Replacements in a 65-residue minibinder against polynucleotide 5'-kinase and 3'-phosphatase

The target is polynucleotide 5'-kinase and 3'-phosphatase, possibly a single domain of it.

Target sequence: MIKLILTIGSAGAGKTTWTNKRCKDNIGKVAVVSLDNLRTTLFGDMDKKEFFSKLNDKETLALMKSMMEAQVISLSKQKQIKEIIICNTNFNLKTISEWKILADYYGMQFCYKLFEKQFDELVKINRDRPSCDRVPVSFLKLAVDLIPEVKIGLKDMPNCTKIGR

Starting binder sequence: MKLEDIPKSNSVIRKAFRQAKDLSKEELKELLEYAMYEILAQSLSDSDIDDAYEFFSELKELAKK

Here is the predicted structure of the unmutated complex.
């Protein structure tokens, strides 16, 4: 049974580092789906601010949404794939629930990996990033404030496996 | 739009709405653009995109005052 794994955490909390290591340790068996990768694959290498000001419209976002879904569905049918990692922030319980429904429909085990850091640490990490990778400090605060609610919602979710390592 | 008009399933949008009062206009613009990207592009439902656009239009109007 393939695992569908959602990373849950703020920018700078370690999602990409953990994801890359898991891929390197399991070559050809772990696939990654991420909004950041899809954005650059479809539209080229540009900073997030430029994307948000020029391409952040309903049609573009709907396209990216449907392509992430299509990637996960296609990967779920691949014989050699053992894990599909959705490497996004994943703070929205509605979004998490929709992935759970999709995992159940396609016969995947629904899992999540939680990435938590203190707000002050996230602000420092974000400040030390290249300017093209920085996110608004207000979004870091939003992320930290949302994680307790997400954890409660995940506890109430049946057949939902927390990844420890 | 009022907070009670936002469905409970849109917890990210609801929390962003509550933060908007404490932000400068530039901070609010950045938050709205970033939240829209993170919420909408991760959603599997087209109705969430419409709800988010309506919500962000209301926040935009709030930021003008």

Structures and effects alike were computed, the effects being judged from the modelled interface, and nothing here was measured in an experiment.

The first mutant carried two replacements in helix 2 of the binder, Glu27 to Lys and Tyr34 to Trp. The incumbent was the starting design, whose predicted placement on the target was too uncertain to say what either residue touched. The thing to know about this pair is that it was predicted to leave the interaction with the target about as it was, so the incumbent stayed. The mutant's placement was equally unclear. The first replacement turns an acid into a base, while the second keeps an aromatic side chain and makes it larger, but no contacts were available to show how either change was absorbed.

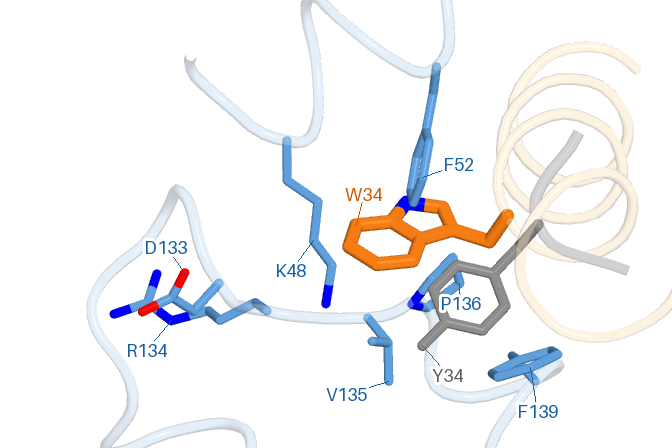
Tyr34 to Trp in close-up, old side chain gray, new one orange and target residues blue, including Phe52, Val135, Pro136 and Phe139. The close-ups each come from a single predicted structure, whose polar contacts are dashed; the text counts only contacts that most of the models share.

The next mutant had one replacement, Gln42 to Glu, near the end of helix 2. Contacts of the old glutamine could not be read from the uncertain placement. Predicted binding after the replacement was on par with that of the incumbent, which was kept. Glutamic acid is close to glutamine in size but carries a negative charge. The model gave no trustworthy contacts for it, so the result shows only that the added charge was tolerated in the prediction.

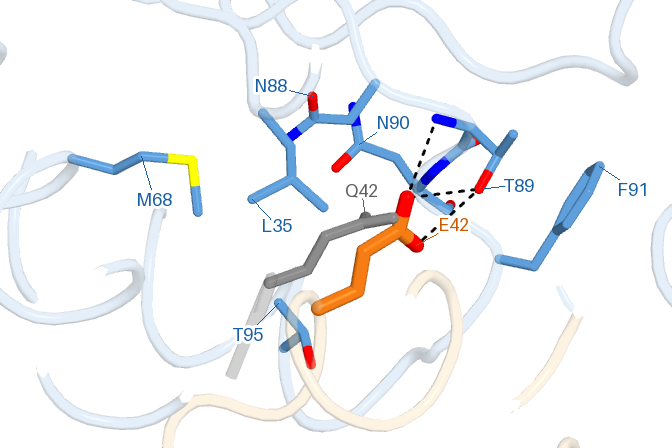
Gln42 to Glu in close-up, with target residues including Leu35, Asn88, Thr89 and Asn90.

Two replacements followed together: Glu38 to Gln in helix 2, and Ser45 to Pro in the loop between helices 2 and 3. Neither old residue had a contact that could be stated with confidence. With the incumbent as the baseline, the pair was predicted to lower affinity for the target, and it was not carried forward. Glutamine removes the negative charge at 38, and proline stiffens the loop at 45. Either might be the cause, but the contacts remained unresolved and the two were not separated.

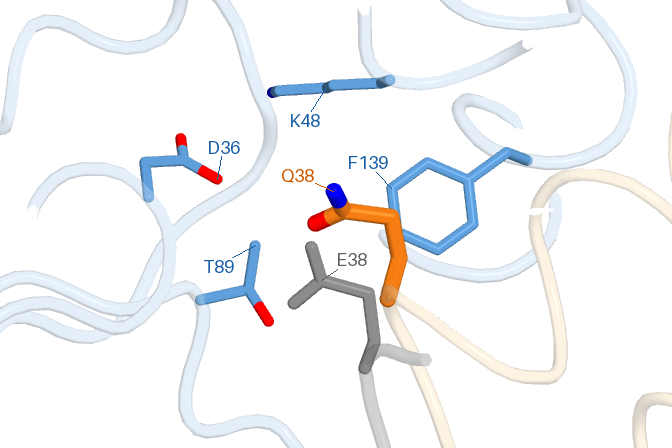
Glu38 to Gln in close-up, with target residues Asp36, Lys48, Thr89 and Phe139.

Another double mutant combined Leu23 to Pro, in the loop between helices 1 and 2, with Glu33 to Arg in helix 2. The partners of the old leucine and glutamate were again unknown. Predicted affinity of this mutant for the target, set against the incumbent, was lower, and the incumbent stayed. The new side chains had no clear partners either. Proline restricts the backbone and arginine reverses the charge at 33. Both are substantial changes, and the prediction does not say which one mattered.

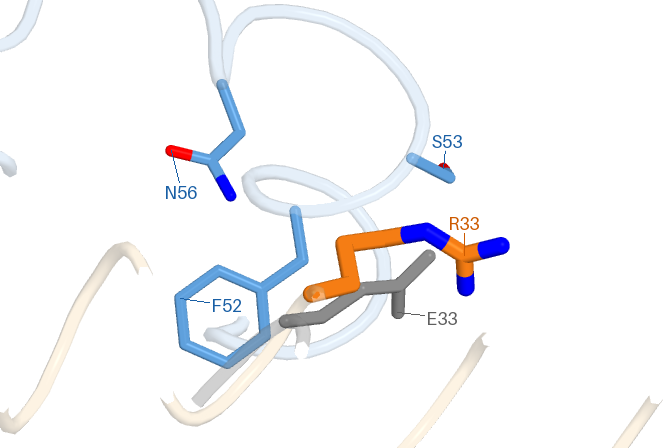
Glu33 to Arg in close-up, with target residues Phe52, Ser53 and Asn56.

Gln42 to Glu then came back with a partner, Ile39 to Val, also in helix 2. No reliable contacts were known for the old isoleucine or glutamine. The thing to know about this pair is that it was predicted to leave the interaction with the target much as before, and the incumbent was kept. The contacts of the mutant were no clearer. Valine is only slightly smaller than isoleucine and just as greasy, so a small effect at 39 is plausible, and the result at 42 agrees with the earlier single mutant.

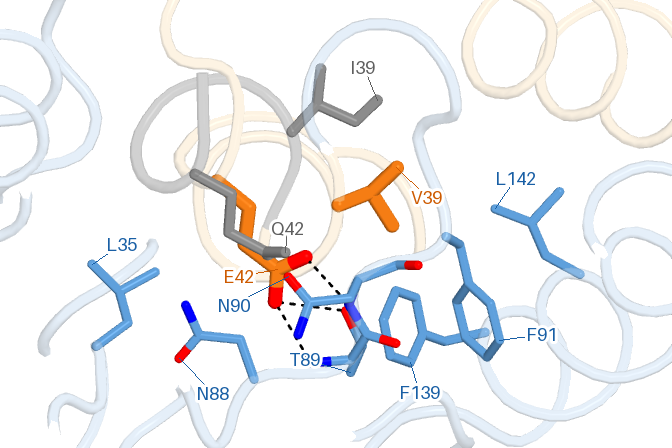
Gln42 to Glu and Ile39 to Val in close-up, with target residues including Leu35, Thr89, Phe91 and Leu142.

Ser47 to Asp was tried alone, at the start of helix 3. The old serine had no contact that could be read. Predicted binding after the replacement was about equal to that of the incumbent, which did not change. The replacement swaps a small neutral side chain for a slightly larger, negatively charged one. With the placement still unclear, nothing can be said about a partner on the target for the new charge.

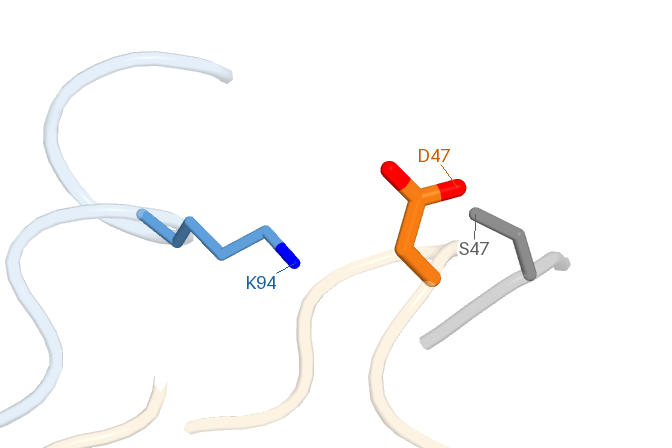
Ser47 to Asp in close-up, with target residue Lys94.

The following mutant put two tyrosines into helix 2, Glu30 to Tyr and Ala41 to Tyr. What the old glutamate and alanine touched was not known. With the incumbent as the baseline, the pair was predicted to lower affinity for the target, so it was dropped. No dependable contacts appeared for either tyrosine. The first replacement removes a charge and the second adds much bulk. A clash at 41 is one possible reason, but the model neither showed it nor separated the two changes.

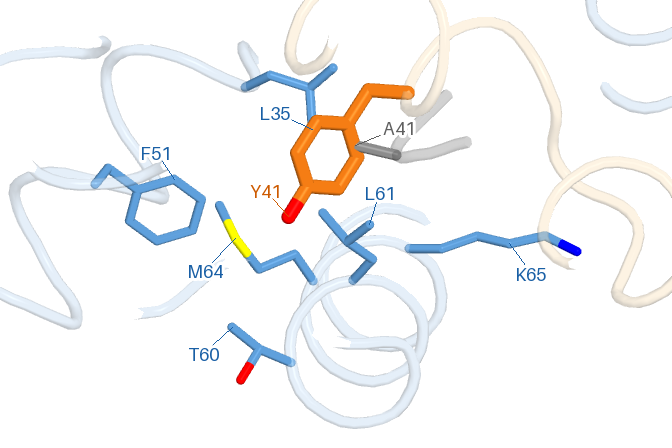
Ala41 to Tyr in close-up, with target residues including Leu35, Leu61, Met64 and Lys65.

Ser11 to Pro, in helix 1, was combined with Ile49 to Phe, in helix 3. In the incumbent neither serine nor isoleucine had a readable contact. Predicted affinity of the mutant for the target, compared with the incumbent, was higher, and it became the new incumbent. Its placement could now be read. Phe49 lay against target residues Lys58, Leu61, Ala62 and Lys65, while Pro11 made only slight contact with Asn92, Leu146 and Glu149. The broad contact of the phenylalanine probably helped, since a large aromatic ring suits a patch containing leucine and alanine. The two replacements were not tested apart, however, so the credit stays shared.

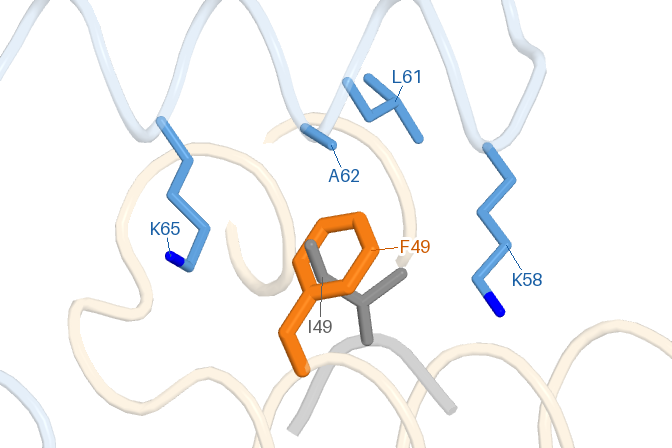
Ile49 to Phe in close-up, with target residues Lys58, Leu61, Ala62 and Lys65.

Asp50 to Asn was tested alone on this design, in helix 3. The old aspartate formed a salt bridge with the target's Lys58. The thing to know about the replacement is that it was predicted to leave the interaction with the target essentially alone, and the incumbent stayed. Asn50 kept hold of the same lysine through a hydrogen bond. Asparagine is nearly the same size as aspartate, so a polar contact without the charge was probably enough here.

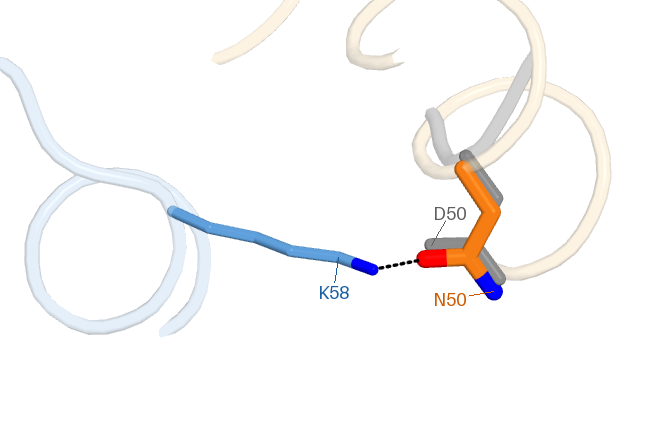
Asp50 to Asn in close-up, with target residue Lys58.

Leu40 to Pro was also a single replacement, towards the end of helix 2. The old leucine rested against the target's Leu61. Predicted binding after the replacement was far better than that of the incumbent, and the mutant took its place. Pro40 itself had no steady contact with the target. The gains were at Tyr53 in helix 3, which now packed against Asp57 and Leu61 and whose side chain hydrogen-bonded to the backbone of Lys58. Tyr37 lost contacts with Leu35 and Met64, and Gln42 lost one with Leu35. Proline restricts the backbone and may have helped helix 3 settle differently, but the contacts do not fully explain so large an effect.

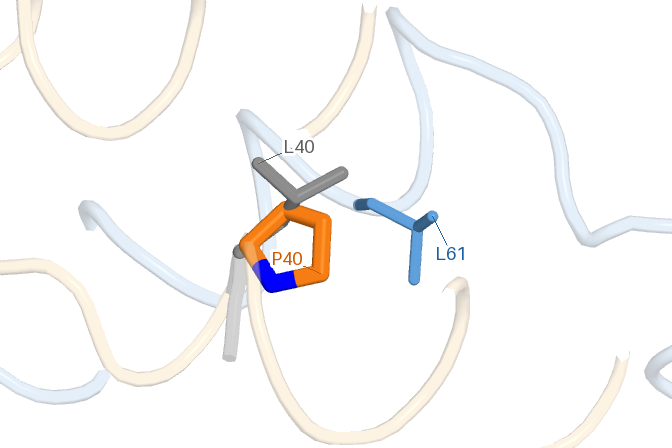
Leu40 to Pro in close-up, with target residue Leu61.

The next mutant joined Tyr34 to Phe and Glu38 to Ile, both in helix 2. Tyr34 had packed against the target's Phe52, Val135 and Pro136, and its side chain hydrogen-bonded to the backbone of Arg134. Glu38 had formed a salt bridge with Lys48 and touched Phe139, though it sat near the like-charged Asp36. With the incumbent as the baseline, the pair was predicted to lower affinity for the target by a wide margin, and it was rejected. Phe34 kept the greasy contacts and added Phe139, and Ile38 still touched Phe139. Ser45 gained hydrogen bonds to Glu98, while Tyr37 lost its contact with Lys48. The likely cost was the loss of the hydrogen bond at 34, the salt bridge at 38, or both.

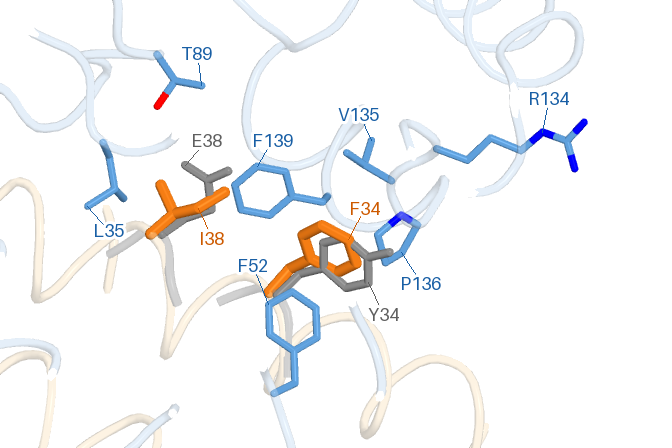
Tyr34 to Phe and Glu38 to Ile in close-up, with target residues including Phe52, Arg134, Pro136 and Phe139.

Ser57 to Thr, in helix 3, was tested alone. The old serine had no steady contact with the target. Predicted affinity of the mutant, set beside the incumbent, was similar, and the incumbent remained. Thr57 made no steady contact either. The extra methyl group faced no target residue, which fits the small effect. Elsewhere, Lys15 lost a salt bridge with the target's Glu149, apparently without much consequence.

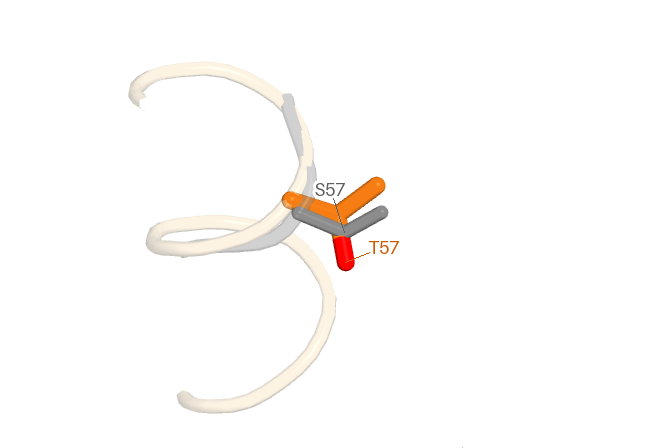
Ser57 to Thr in close-up, with no target residue near enough to be drawn.

Two replacements in helix 3 came next, Asp46 to Glu and Phe49 to Leu. Asp46 had formed a salt bridge with the target's Lys65, and Phe49 had covered Lys58, Leu61, Ala62 and Lys65. The thing to know about this pair is that it was predicted to weaken the interaction with the target severely, so the incumbent stayed. The mutant no longer had a placement clear enough to give contacts for Glu46 or Leu49. Losing the aromatic ring at 49 may be the larger part, since glutamate keeps the charge at 46, but the pair was not split.

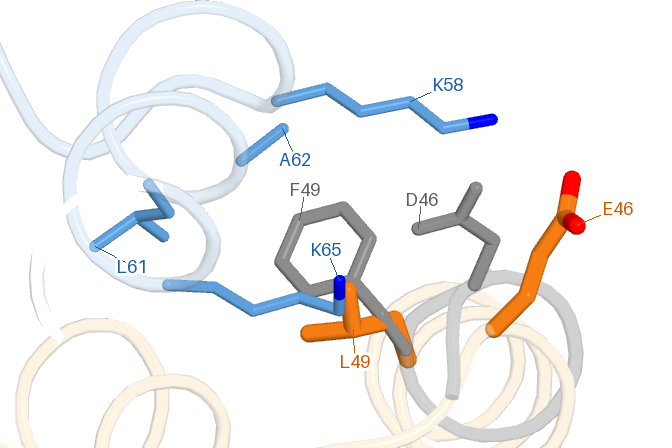
Phe49 to Leu and Asp46 to Glu in close-up, the mutant laid onto the earlier design's pose, with target residues Lys58, Leu61, Ala62 and Lys65.

Helix 1 then received Ala16 to Val and Gln19 to Met. Ala16 had touched the target's Leu142, and Gln19 had touched Leu142 while hydrogen-bonding to Asp145. Predicted binding after the two replacements was far better than that of the incumbent, and the mutant replaced it. Val16 stayed on Leu142, and Met19 packed against both Leu142 and Ser138. Val12 also came onto Leu142, Lys15 exchanged its salt bridge with Glu149 for one with Asp145, and Glu38 gained a hydrogen bond to Thr89. More greasy surface around Leu142 is the probable reason, though the share of each replacement is unknown.

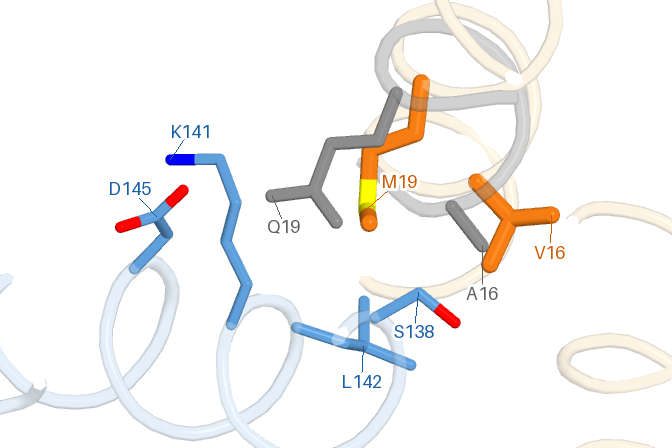
Gln19 to Met and Ala16 to Val in close-up, with target residues Ser138, Lys141, Leu142 and Asp145.

Lys15 to Arg, in helix 1, was paired with Asp50 to Asn, in helix 3. Lys15 had packed against the target's Leu142, Asp145 and Leu146 and formed a salt bridge with Asp145, while Asp50 had one with Lys58. With the incumbent as the baseline, the pair was predicted to keep affinity for the target at about the same level, and nothing was carried forward. Arg15 kept all of Lys15's contacts but came near the like-charged Lys141. Asn50 hydrogen-bonded to Lys58. Both positions held their partners, which probably explains the small effect.

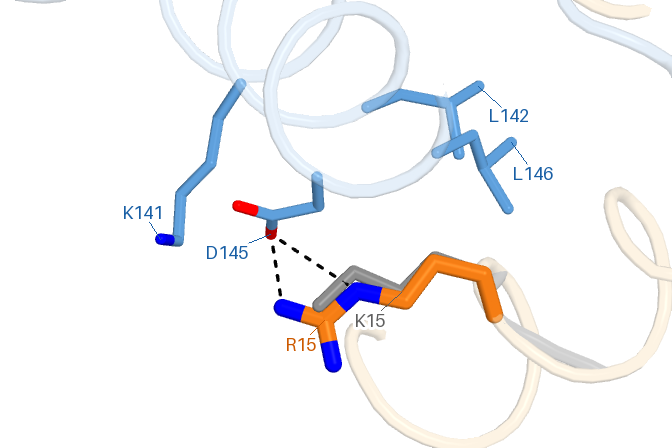
Lys15 to Arg in close-up, with target residues Lys141, Leu142, Asp145 and Leu146.

Lys15 to Arg was tried again, now with Asp46 to Asn in helix 3. The old lysine had the contacts just described, and Asp46 formed a salt bridge with the target's Lys65. Predicted affinity of this mutant, next to the incumbent's, was similar, and the incumbent was kept. Arg15 behaved as before, and Asn46 held Lys65 by a hydrogen bond. As at 50, a neutral side chain of similar size seems to have been an adequate partner for the lysine.

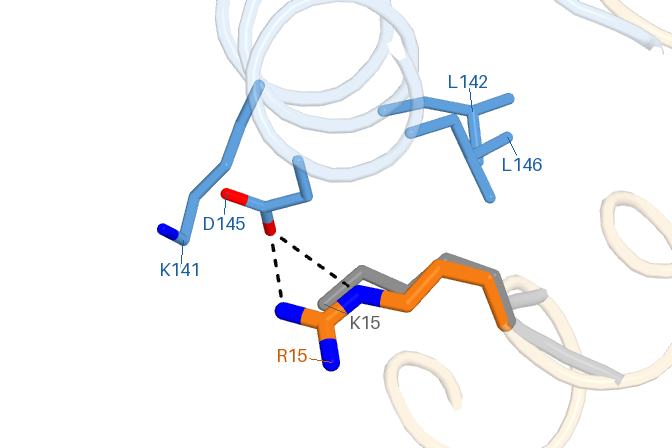
Lys15 to Arg in close-up, in the mutant that also carried Asp46 to Asn, with target residues Lys141, Leu142, Asp145 and Leu146.

Asp50 to Asn was then repeated alone on the current incumbent, where the aspartate still formed its salt bridge with the target's Lys58. The thing to know about the replacement is that it was again predicted to leave the interaction with the target nearly untouched, so the incumbent stayed. Asn50 once more formed a hydrogen bond to Lys58. The agreement with the earlier tests suggests that polarity matters more than charge at this position.

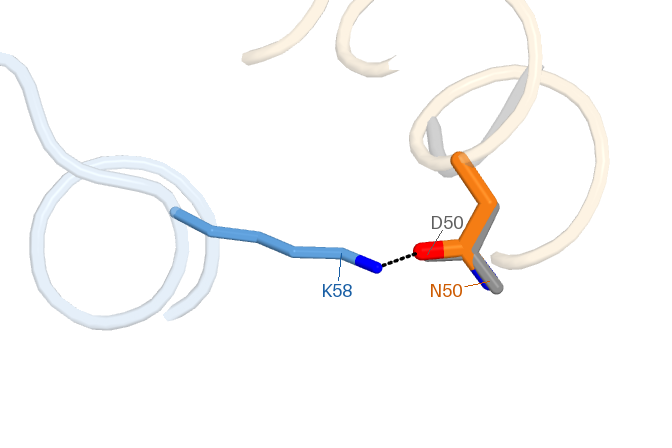
Asp50 to Asn in close-up on the later design, with target residue Lys58.

The next mutant changed two neighbours in helix 2, Ala41 to Phe and Gln42 to Lys. Ala41 had touched the target's Leu35. Gln42 had packed against Asn88, with side-chain hydrogen bonds to Thr89 and to the backbone of Asn90. Predicted binding after the two replacements was far worse than that of the incumbent, which was retained. Phe41 lay against Lys65, Glu69, Thr95 and Trp99, and Lys42 against Glu98. Contacts changed elsewhere too: Val12 lost Leu142, Leu23 lost Ser138 and Glu33 lost Phe52, while Leu31, Tyr34 and Met36 gained new ones. The large ring at 41 probably did not fit the old arrangement, but the lost hydrogen bonds at 42 could also account for the drop.

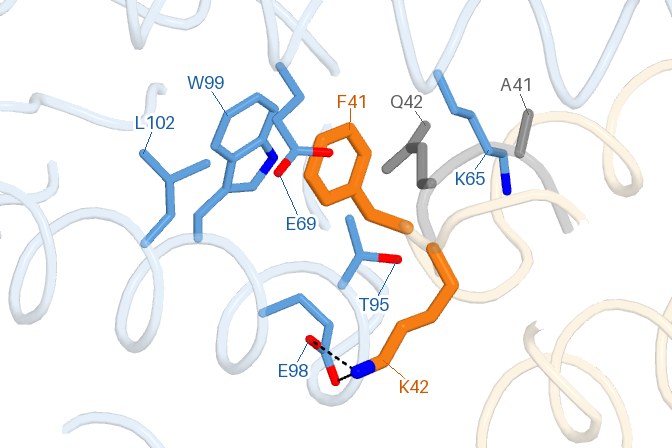
Ala41 to Phe and Gln42 to Lys in close-up, the old binder laid onto the new pose, with target residues including Lys65, Glu69, Glu98 and Trp99.

That was the last mutant, and the incumbent at that point was the overall best. It differs from the start by Ser11 to Pro, Ala16 to Val, Gln19 to Met, Leu40 to Pro and Ile49 to Phe, and is predicted to bind far better than the starting design.

Final binder sequence: MKLEDIPKSNPVIRKVFRMAKDLSKEELKELLEYAMYEIPAQSLSDSDFDDAYEFFSELKELAKK

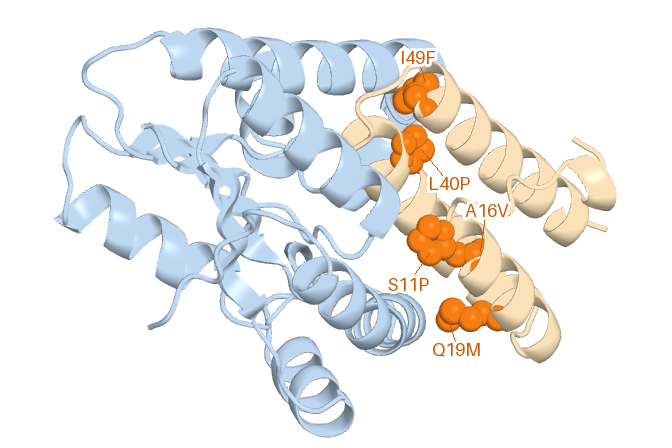
The whole final complex, target pale blue and binder pale orange, with the side chains that differ from the start as orange spheres.

What the predictions favor is a binder that uses all three helices. On helix 1, positions 12, 16 and 19 want greasy side chains against the target's Leu142, although 16 and 19 were only improved together. Position 15 wants a positive charge facing Asp145, and lysine and arginine served equally well.

On helix 2, position 34 seems to want an aromatic side chain that can also hydrogen-bond to the backbone of Arg134, and position 38 an acid opposite Lys48. Both changes at 38 accompanied a loss, but always with a second replacement. Position 41 appears to need a small side chain, since tyrosine and phenylalanine each came with a drop, again in company. Position 42 suits glutamine, facing Asn88, Thr89 and Asn90. Glutamate was tolerated there in the early design, whereas lysine came with a large loss. Proline at 40 is the best-supported single change, though its benefit is not well explained.

On helix 3, position 49 favors phenylalanine over the patch around Leu61, with the doubt that it was never tested alone. Positions 46 and 50 need a polar partner for Lys65 and Lys58, and asparagine did as well as aspartate. Tyr53 adds contacts beside them but was never varied.

The predictions advise against bulk at 41 and against giving up the polar groups at 34 and 38. Proline at 23 or 45 and arginine at 33 also deserve caution, as each appeared only in a pair that did worse.